# Mutational analysis of a nanobody designed against a TetR-type protein

The binder covers a mostly helical surface of the target, an HTH tetR-type domain-containing protein, where exposed hydrophobic side chains lie among charged ones. It is a nanobody (VHH) of 122 residues. All structures and changes in binding described here come from computation, not measurement.

Target sequence: MSTPPLRKDAARNWRHIVEIARQYVDDGKSLQLNDVARTASIGVATVYRHFPTPEALLETVALPTIEKLLRRAEHALAEDDPWMALREFLAAVIEVLLTDPAVPPVFAAATDTLEHTGDLKRRLATAFAELLARAHAAGVIDSGVTESDMTPLMCGIAYAANIQSALDPTERATLGLRYLDLLLTGLHRP

Starting binder: EVQLVESGGGVVQPGGSLRLSCAASGFDLIYIFMYWYRQAAGIERELIASIDYDDDTYYVDSVKGRFTISRDNSENTMYLQMNSLRAEDTGLYYCASYAYSPGDPSKLRGYWGQGTLVTVSS

Computed backbone of the complex, before any changes:
Amino acid sequence: MSTPPLRKDAARNWRHIVEIARQYVDDGKSLQLNDVARTASIGVATVYRHFPTPEALLETVALPTIEKLLRRAEHALAEDDPWMALREFLAAVIEVLLTDPAVPPVFAAATDTLEHTGDLKRRLATAFAELLARAHAAGVIDSGVTESDMTPLMCGIAYAANIQSALDPTERATLGLRYLDLLLTGLHRP
Amino acid sequence: EVQLVESGGGVVQPGGSLRLSCAASGFDLIYIFMYWYRQAAGIERELIASIDYDDDTYYVDSVKGRFTISRDNSENTMYLQMNSLRAEDTGLYYCASYAYSPGDPSKLRGYWGQGTLVTVSS
């Protein structure tokens, strides 16, 4: 007696839906479940069973990049030099914001639809708070800089690099890293 | 109920090799992330390797170059090839995952194995 074909079909459908969604996001197209269903040649009801909302699908597309960002944050926490550690993390953030278009909307969202998304976001915020606290304790960063200052500054850098419409994502990431270093020159207290 | 089951643990001399396996029992799952954790005596469980659904991998520095995570998609089995083993690699090795069940509403769930013991001693 063979396993019902619906389970193998469900796994194939899930992977195909995610692959199509990744293409939509990379192409700058609006992520709508009905459009994804049409492109994937999968019934609309089947797509909704896997992903009840476009937000759930977008989060699923972004999760691998956010997971990798968390691993880079953990690597930065192992760095002994508190300034180098902070810079390593912030550079990783800028790079991700400018190279994966699925990530910024997930961080901008007021709520998360997947519990794993929320867990990753909380762990990233904890890592940043620790890195900033180490920099302050060592006296290597301007004493007035807070976590609440840095978030909009990172968003501002990403925005500034994205204005350069002629650049591809890798070129924008390089520009964003240069802007980050200009900012950090002003904050650094060697 | 779905369970992750590790196997392949044992006693090995320093410099030796072991291959750990992790297989799901129960329902077929779509594995989004799969992980190997290690717990030495008196120490918190630590992540050592991961692989995602796209076969992208991660390793902590202490195992990078010596350990290789992989998976067999046809049997829902994950592996950890452990080479050049050292005494500090001794511990309980756990597999874990975030996975989706097609028979359950579209939600990721976390799963853990029970652990398999690896002892590296001369």

Numbering runs sequentially along each chain and follows no antibody scheme. Target residues are labelled as such; all others belong to the binder, whose three variable loops are CDR1, CDR2 and CDR3. Each variant is made from, and compared with, the current lead, the best design up to that point.

## 1. P102→E/K107→P

In CDR3, P102 rests against target A10, while K107 has no stable contact. Following these mutations, the target is predicted to be bound better than by the starting design, and the variant becomes the current lead.

E102 forms a salt bridge with target R49, and P107 packs against target loop residues P52 and L114. Either the charge pairing or the new nonpolar contact could explain the gain.

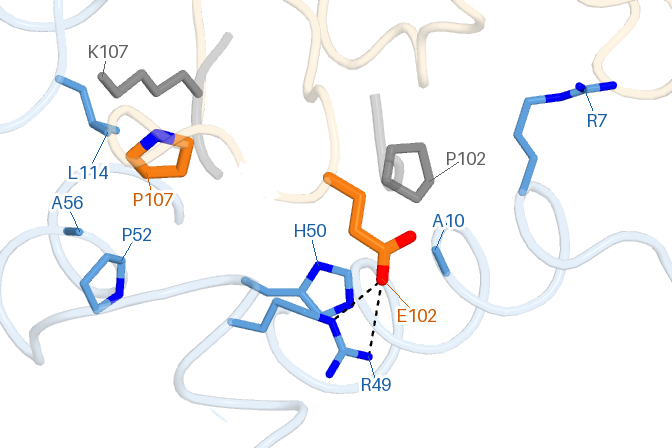
P102→E/K107→P near target R49, P52 and L114, with old side chains gray, new ones orange and target residues blue. Dashes in these pictures mark polar contacts in a single prediction; the description keeps to bonds found in a majority of the models.

## 2. Y98→D/G110→A

Y98 in CDR3 lies against target E115 and H116 and hydrogen-bonds to target D119; G110 grazes target E115. Under this variant, interaction with the target is predicted to be strongly disfavoured, and the lead is unchanged.

No reliable binding pose emerges. Aspartate would remove the aromatic ring and bring a negative charge near two target carboxylates, a plausible cause, although A110 may contribute.

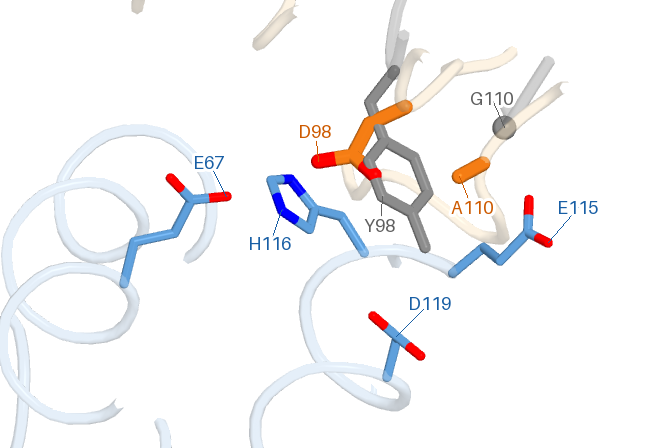
Y98→D/G110→A laid onto the earlier design's pose, beside target E115, H116 and D119.

## 3. Y31→M/L108→G

The binder is altered at Y31 in CDR1, which has no lasting contact, and L108 in CDR3, which brushes target L63 and E115. Its modelled grip is thereby tightened, and both mutations are carried forward.

M31 likewise has no stable partner, G108 only skims target E115 and H116, and Y98 stops packing against target E115. These contacts do not explain the improvement.

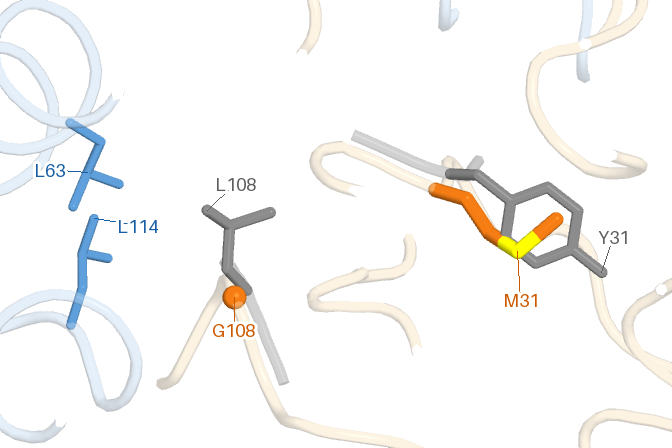
Y31→M/L108→G with target L63 and L114.

## 4. I30→F/G103→Y

I30 in CDR1 sits against target A10 and A11, while G103 in CDR3 has no stable contact. This variant's computed binding is weaker than that of the current lead, which is retained.

F30 keeps both alanine contacts and reaches target W14 and H50, whereas Y103 finds no partner. G108 gains a backbone hydrogen bond with target H116, and R109 meets target E115. The decline is unexplained, but shows that added contacts need not improve a design.

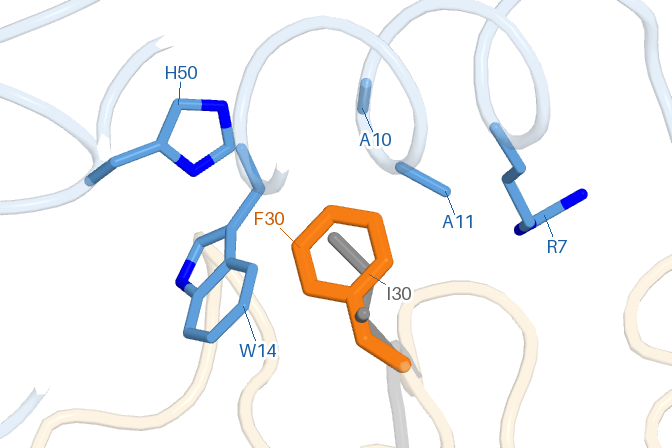
I30→F among target A10, A11, W14 and H50.

## 5. D52→R/G103→N

D52 in CDR2 lightly touches target P64, and G103 does not engage the target. The resulting nanobody is predicted to be a far looser binder than the current lead and is set aside.

The variant cannot be placed on the target with confidence. A long, positive arginine may fit poorly where a short acid sat, though an effect of N103 on CDR3 cannot be excluded.

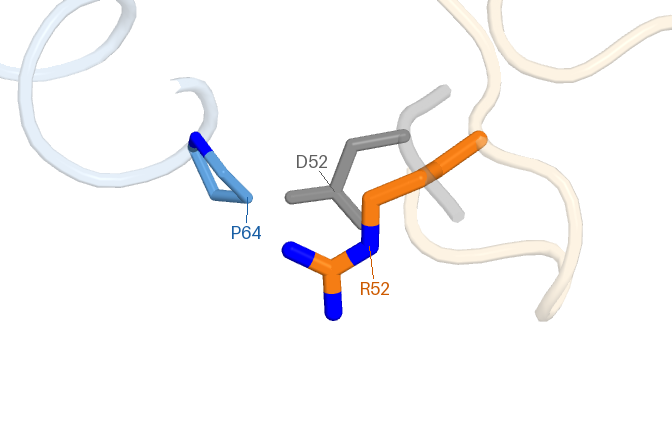
D52→R beside target P64.

## 6. F33→E/G108→Y

F33 in CDR1 nestles among target L63, P64, E67 and H116; G108 skims target E115 and H116. Given these mutations, the binder is expected to bind worse, so neither is kept.

E33 retains only the contact with target E67, now an encounter between like charges. Y108 hydrogen-bonds to target W14 and the backbone of target H50 and packs against target L114. Lost aromatic packing and repulsion at position 33 probably outweigh these additions.

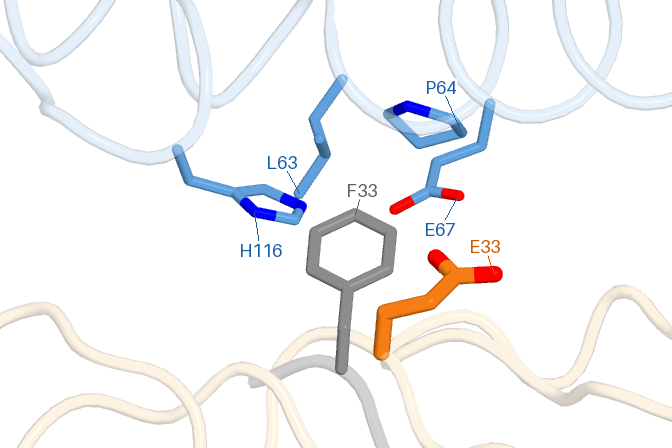
F33→E among target L63, P64, E67 and H116.

## 7. F33→Y/Y98→L

F33 contacts target L63, P64, E67 and H116, while Y98 packs against target H116 and D119 and hydrogen-bonds to the latter. Following these mutations, the target is predicted to be bound far worse than by the current lead, which stands.

No dependable pose is obtained. Leucine cannot supply the hydrogen bond of Y98, and an added hydroxyl may crowd position 33; the two effects cannot be separated.

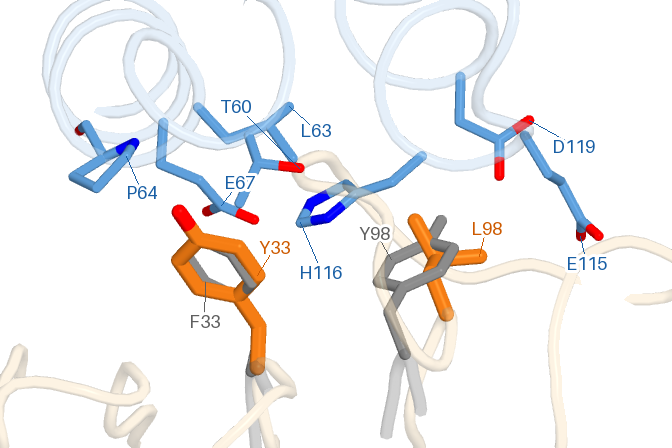
F33→Y/Y98→L laid onto the earlier design's pose, near target L63, P64, E67, H116 and D119.

## 8. D28→W/Y100→V

D28 in CDR1 forms a salt bridge with target R7, and Y100 in CDR3 leans on target W14 and H50. Under this variant, the modelled interaction is disfavoured, and both mutations are dropped.

W28 still lies against target R7 but cannot pair with its charge, and the shorter V100 makes no stable contact. Either loss could account for the result.

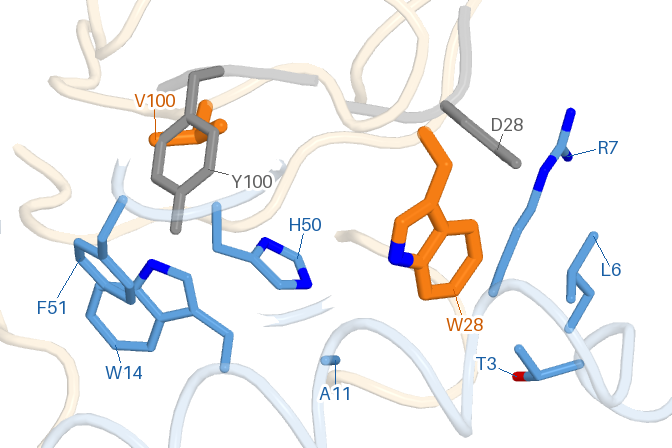
D28→W/Y100→V near target R7, W14 and H50.

## 9. F27→D/D54→N

The binder is altered at F27 in CDR1, whose backbone hydrogen-bonds to target R7, and D54 in CDR2, which lacks a stable partner. Its predicted grip tightens, making this variant the current lead.

D27 preserves the backbone bond, and N54 just reaches target P64. Contacts change too little to explain the gain or assign it to either mutation.

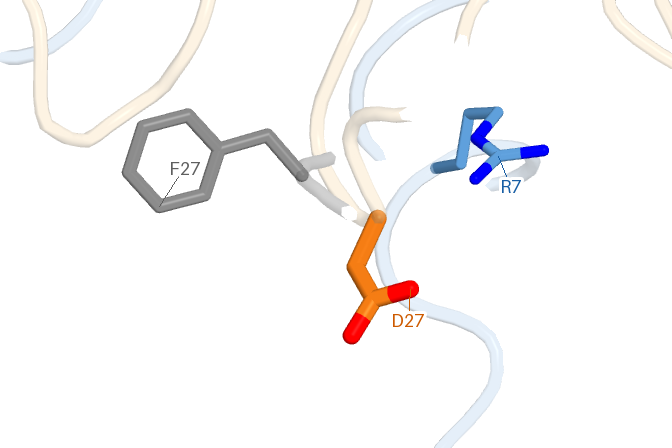
F27→D beside target R7.

## 10. D27→F/P107→G

D27 bonds through its backbone to target R7, and P107 now only brushes target H50, P52 and L114. This variant's computed binding is on par with that of the current lead, which is kept.

F27 packs against target R7, and G107 grazes target L114. Elsewhere, gains such as I30 against target W14 accompany losses such as the Y35 hydrogen bond to target H116. Both positions appear tolerant, unless opposing effects cancel.

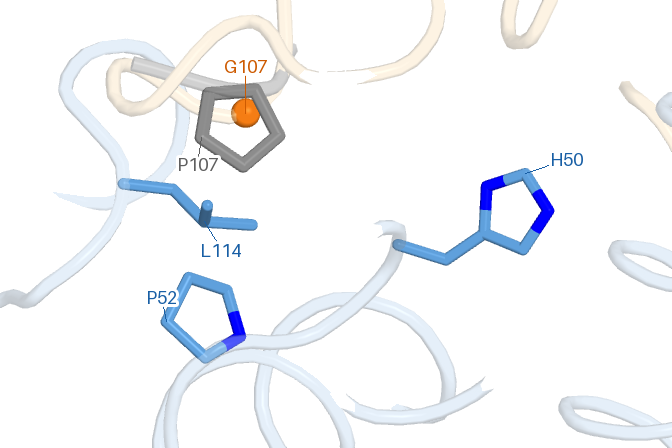
P107→G near target H50, P52 and L114.

## 11. D55→Q/Y58→D

In CDR2, D55 has a marginal contact with target R15, and Y58 lies against target R71. The resulting nanobody is modelled as a looser binder than the current lead and is not adopted.

Q55 has no lasting contact. D58 still touches target R71 but forms no salt bridge, suggesting that a broad ring suits this arginine better than a short acid. Distant contacts also change, including loss of the D27 backbone bond to target R7.

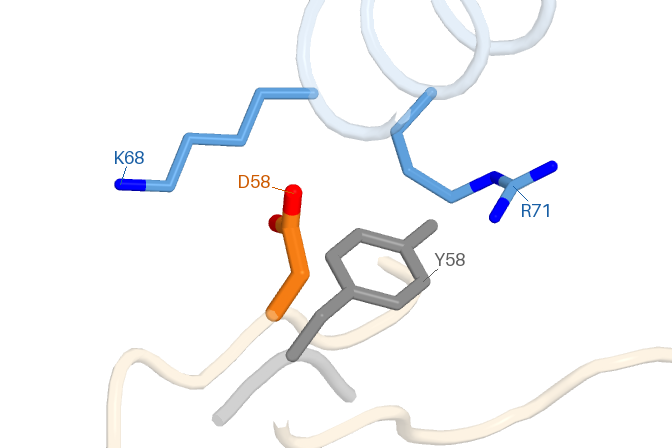
Y58→D beside target K68 and R71.

## 12. D27→F/E102→Y

D27 makes its backbone bond to target R7, while E102, in this lead, only grazes target L6 and R49. Given these mutations, the binder is expected to bind about as well as before, and the lead stays.

F27 has little contact with target R7. Y102 packs against target P5, R49 and H50, and G103 gains a backbone hydrogen bond with target R49. These additions may contribute little, or may be offset at position 27.

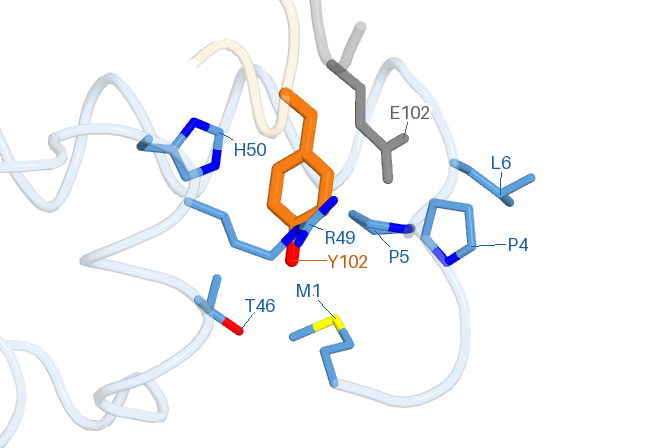
E102→Y near target P5, L6, R49 and H50.

## 13. Y53→W/Y98→R

Y53 in CDR2 sits among target W14, V18, T60 and P64. Its backbone hydrogen-bonds to target R15, and its hydroxyl to the backbone of target T60. Y98 engages target H116 and D119. Following these mutations, the target is predicted to be bound far worse, and the lead is retained.

The binder adopts a different pose. W53 keeps most contacts but loses target T60, while R98 hydrogen-bonds to target H116 but loses target D119. Both original hydroxyl bonds are gone, which may underlie the decline.

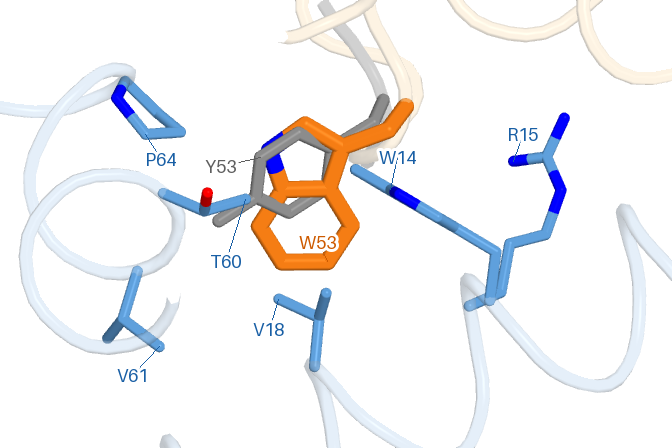
Y53→W among target W14, R15, V18, T60 and P64.

## 14. L29→G/Y58→K

L29 in CDR1 scarcely contacts target R7, and Y58 rests on target R71. Under this variant, interaction is predicted to be heavily disfavoured, so neither mutation is kept.

The pose is too uncertain to assign contacts. Lysine would replace ring packing with a positive charge beside an arginine, and glycine may destabilize CDR1. Since variants with either charge at position 58 fare poorly, the missing ring is a possible common cause.

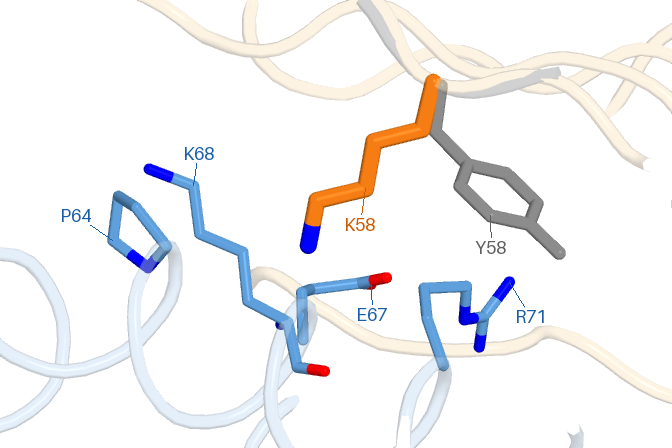
Y58→K laid onto the earlier design's pose, near target E67, K68 and R71.

## 15. Y35→V/Y53→L

The binder is altered at Y35 in CDR1, which hydrogen-bonds to target E67 and H116, and at Y53, which spans target W14, V18, T60 and P64. Its modelled grip is thereby greatly loosened, and the lead is unchanged.

V35 has no stable contact, and L53 retains only target P64. F33 also loses target L63 and P64, and D52 approaches the like-charged target E67. The smaller aliphatic side chains seem to provide neither the reach nor the hydrogen bonds of tyrosine.

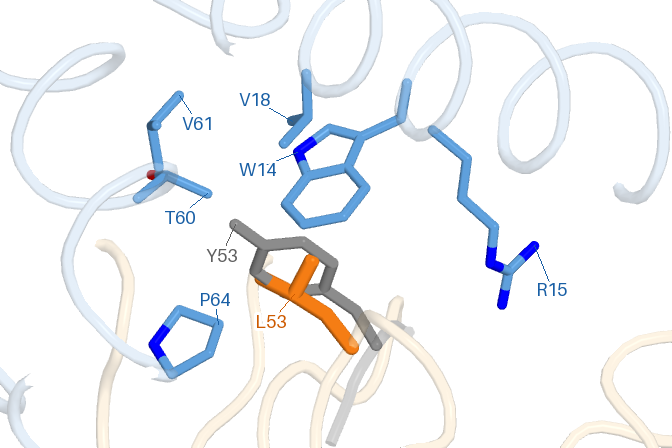
Y53→L with target W14, V18, T60 and P64.

## 16. D28→R/Y53→D

D28 now touches target R7 only lightly, while Y53 covers the patch around target W14, V18 and P64. This variant's computed binding is far weaker than that of the current lead, and it is discarded.

R28 remains marginal. D53 merely grazes the patch, the pose shifts, and F33 loses target E67. A short, charged side chain on a largely nonpolar surface is the likelier cause, though it is not tested alone.

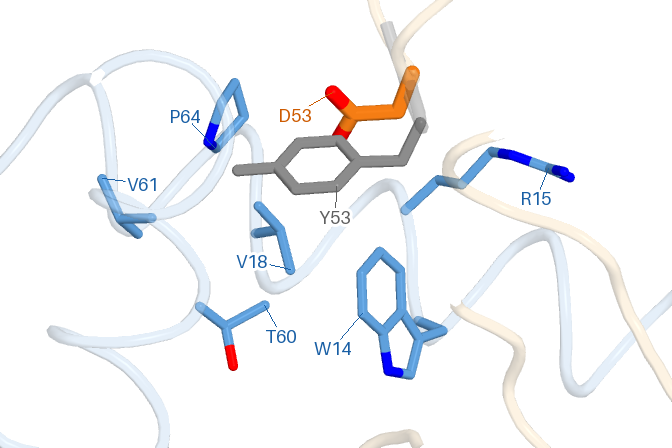
Y53→D near target W14, V18 and P64.

## 17. Y53→R/Y100→W

Y53 occupies the same patch, and Y100 packs against target H50 while hydrogen-bonding to the backbone of target R49. The resulting nanobody is predicted to be a much looser binder than the current lead, which remains in place.

No trustworthy pose is found. Arginine probably suits the nonpolar patch poorly, and the bulkier tryptophan lacks the hydroxyl of Y100.

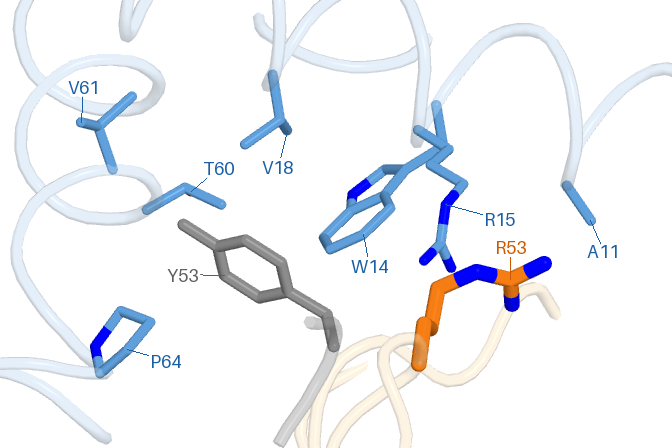
Y53→R among target W14, R15, V18 and P64.

## The best design and what the target favours

Variant 9 is the best design overall. It carries F27→D/Y31→M/D54→N/P102→E/K107→P/L108→G, has a confidently modelled interface, and is predicted to bind far better than the starting design.

Final binder: EVQLVESGGGVVQPGGSLRLSCAASGDDLIMIFMYWYRQAAGIERELIASIDYNDDTYYVDSVKGRFTISRDNSENTMYLQMNSLRAEDTGLYYCASYAYSEGDPSPGRGYWGQGTLVTVSS

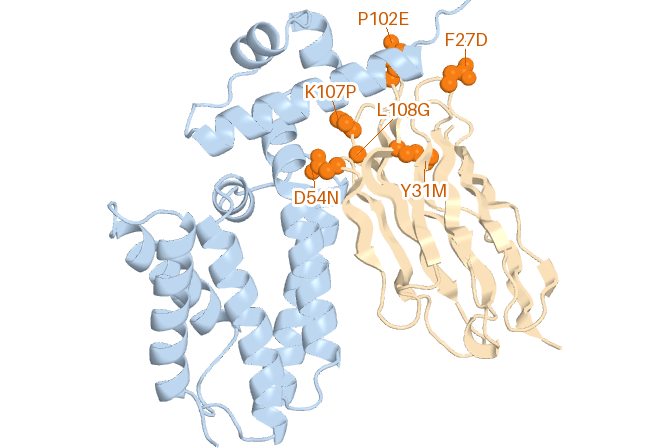
The final complex, with the target pale blue, the binder pale orange and side chains that differ from the start as orange spheres.

The predictions favour an aromatic interface spread across all three CDRs, although paired mutations leave each residue's share uncertain. Tyrosine is preferred at position 53, covering target W14, V18 and P64 while bonding to the backbone of target T60, and at position 98, engaging target H116 and D119. Support comes from F33 against target L63 and P64, Y35 bonded to target E67 and H116, Y58 against target R71, and Y100 against target H50. D56, never varied, adds a salt bridge with target K68.

Predicted gains come from the periphery, through positions that begin with few or no contacts, and positions 27, 102 and 107 appear to accept quite different side chains. The predictions argue against shrinking or charging the central aromatic residues, placing acids near target E67 or D119, and introducing arginine at position 52. They favour keeping the interface tyrosines, whose combination of ring and hydroxyl even tryptophan does not appear to replace.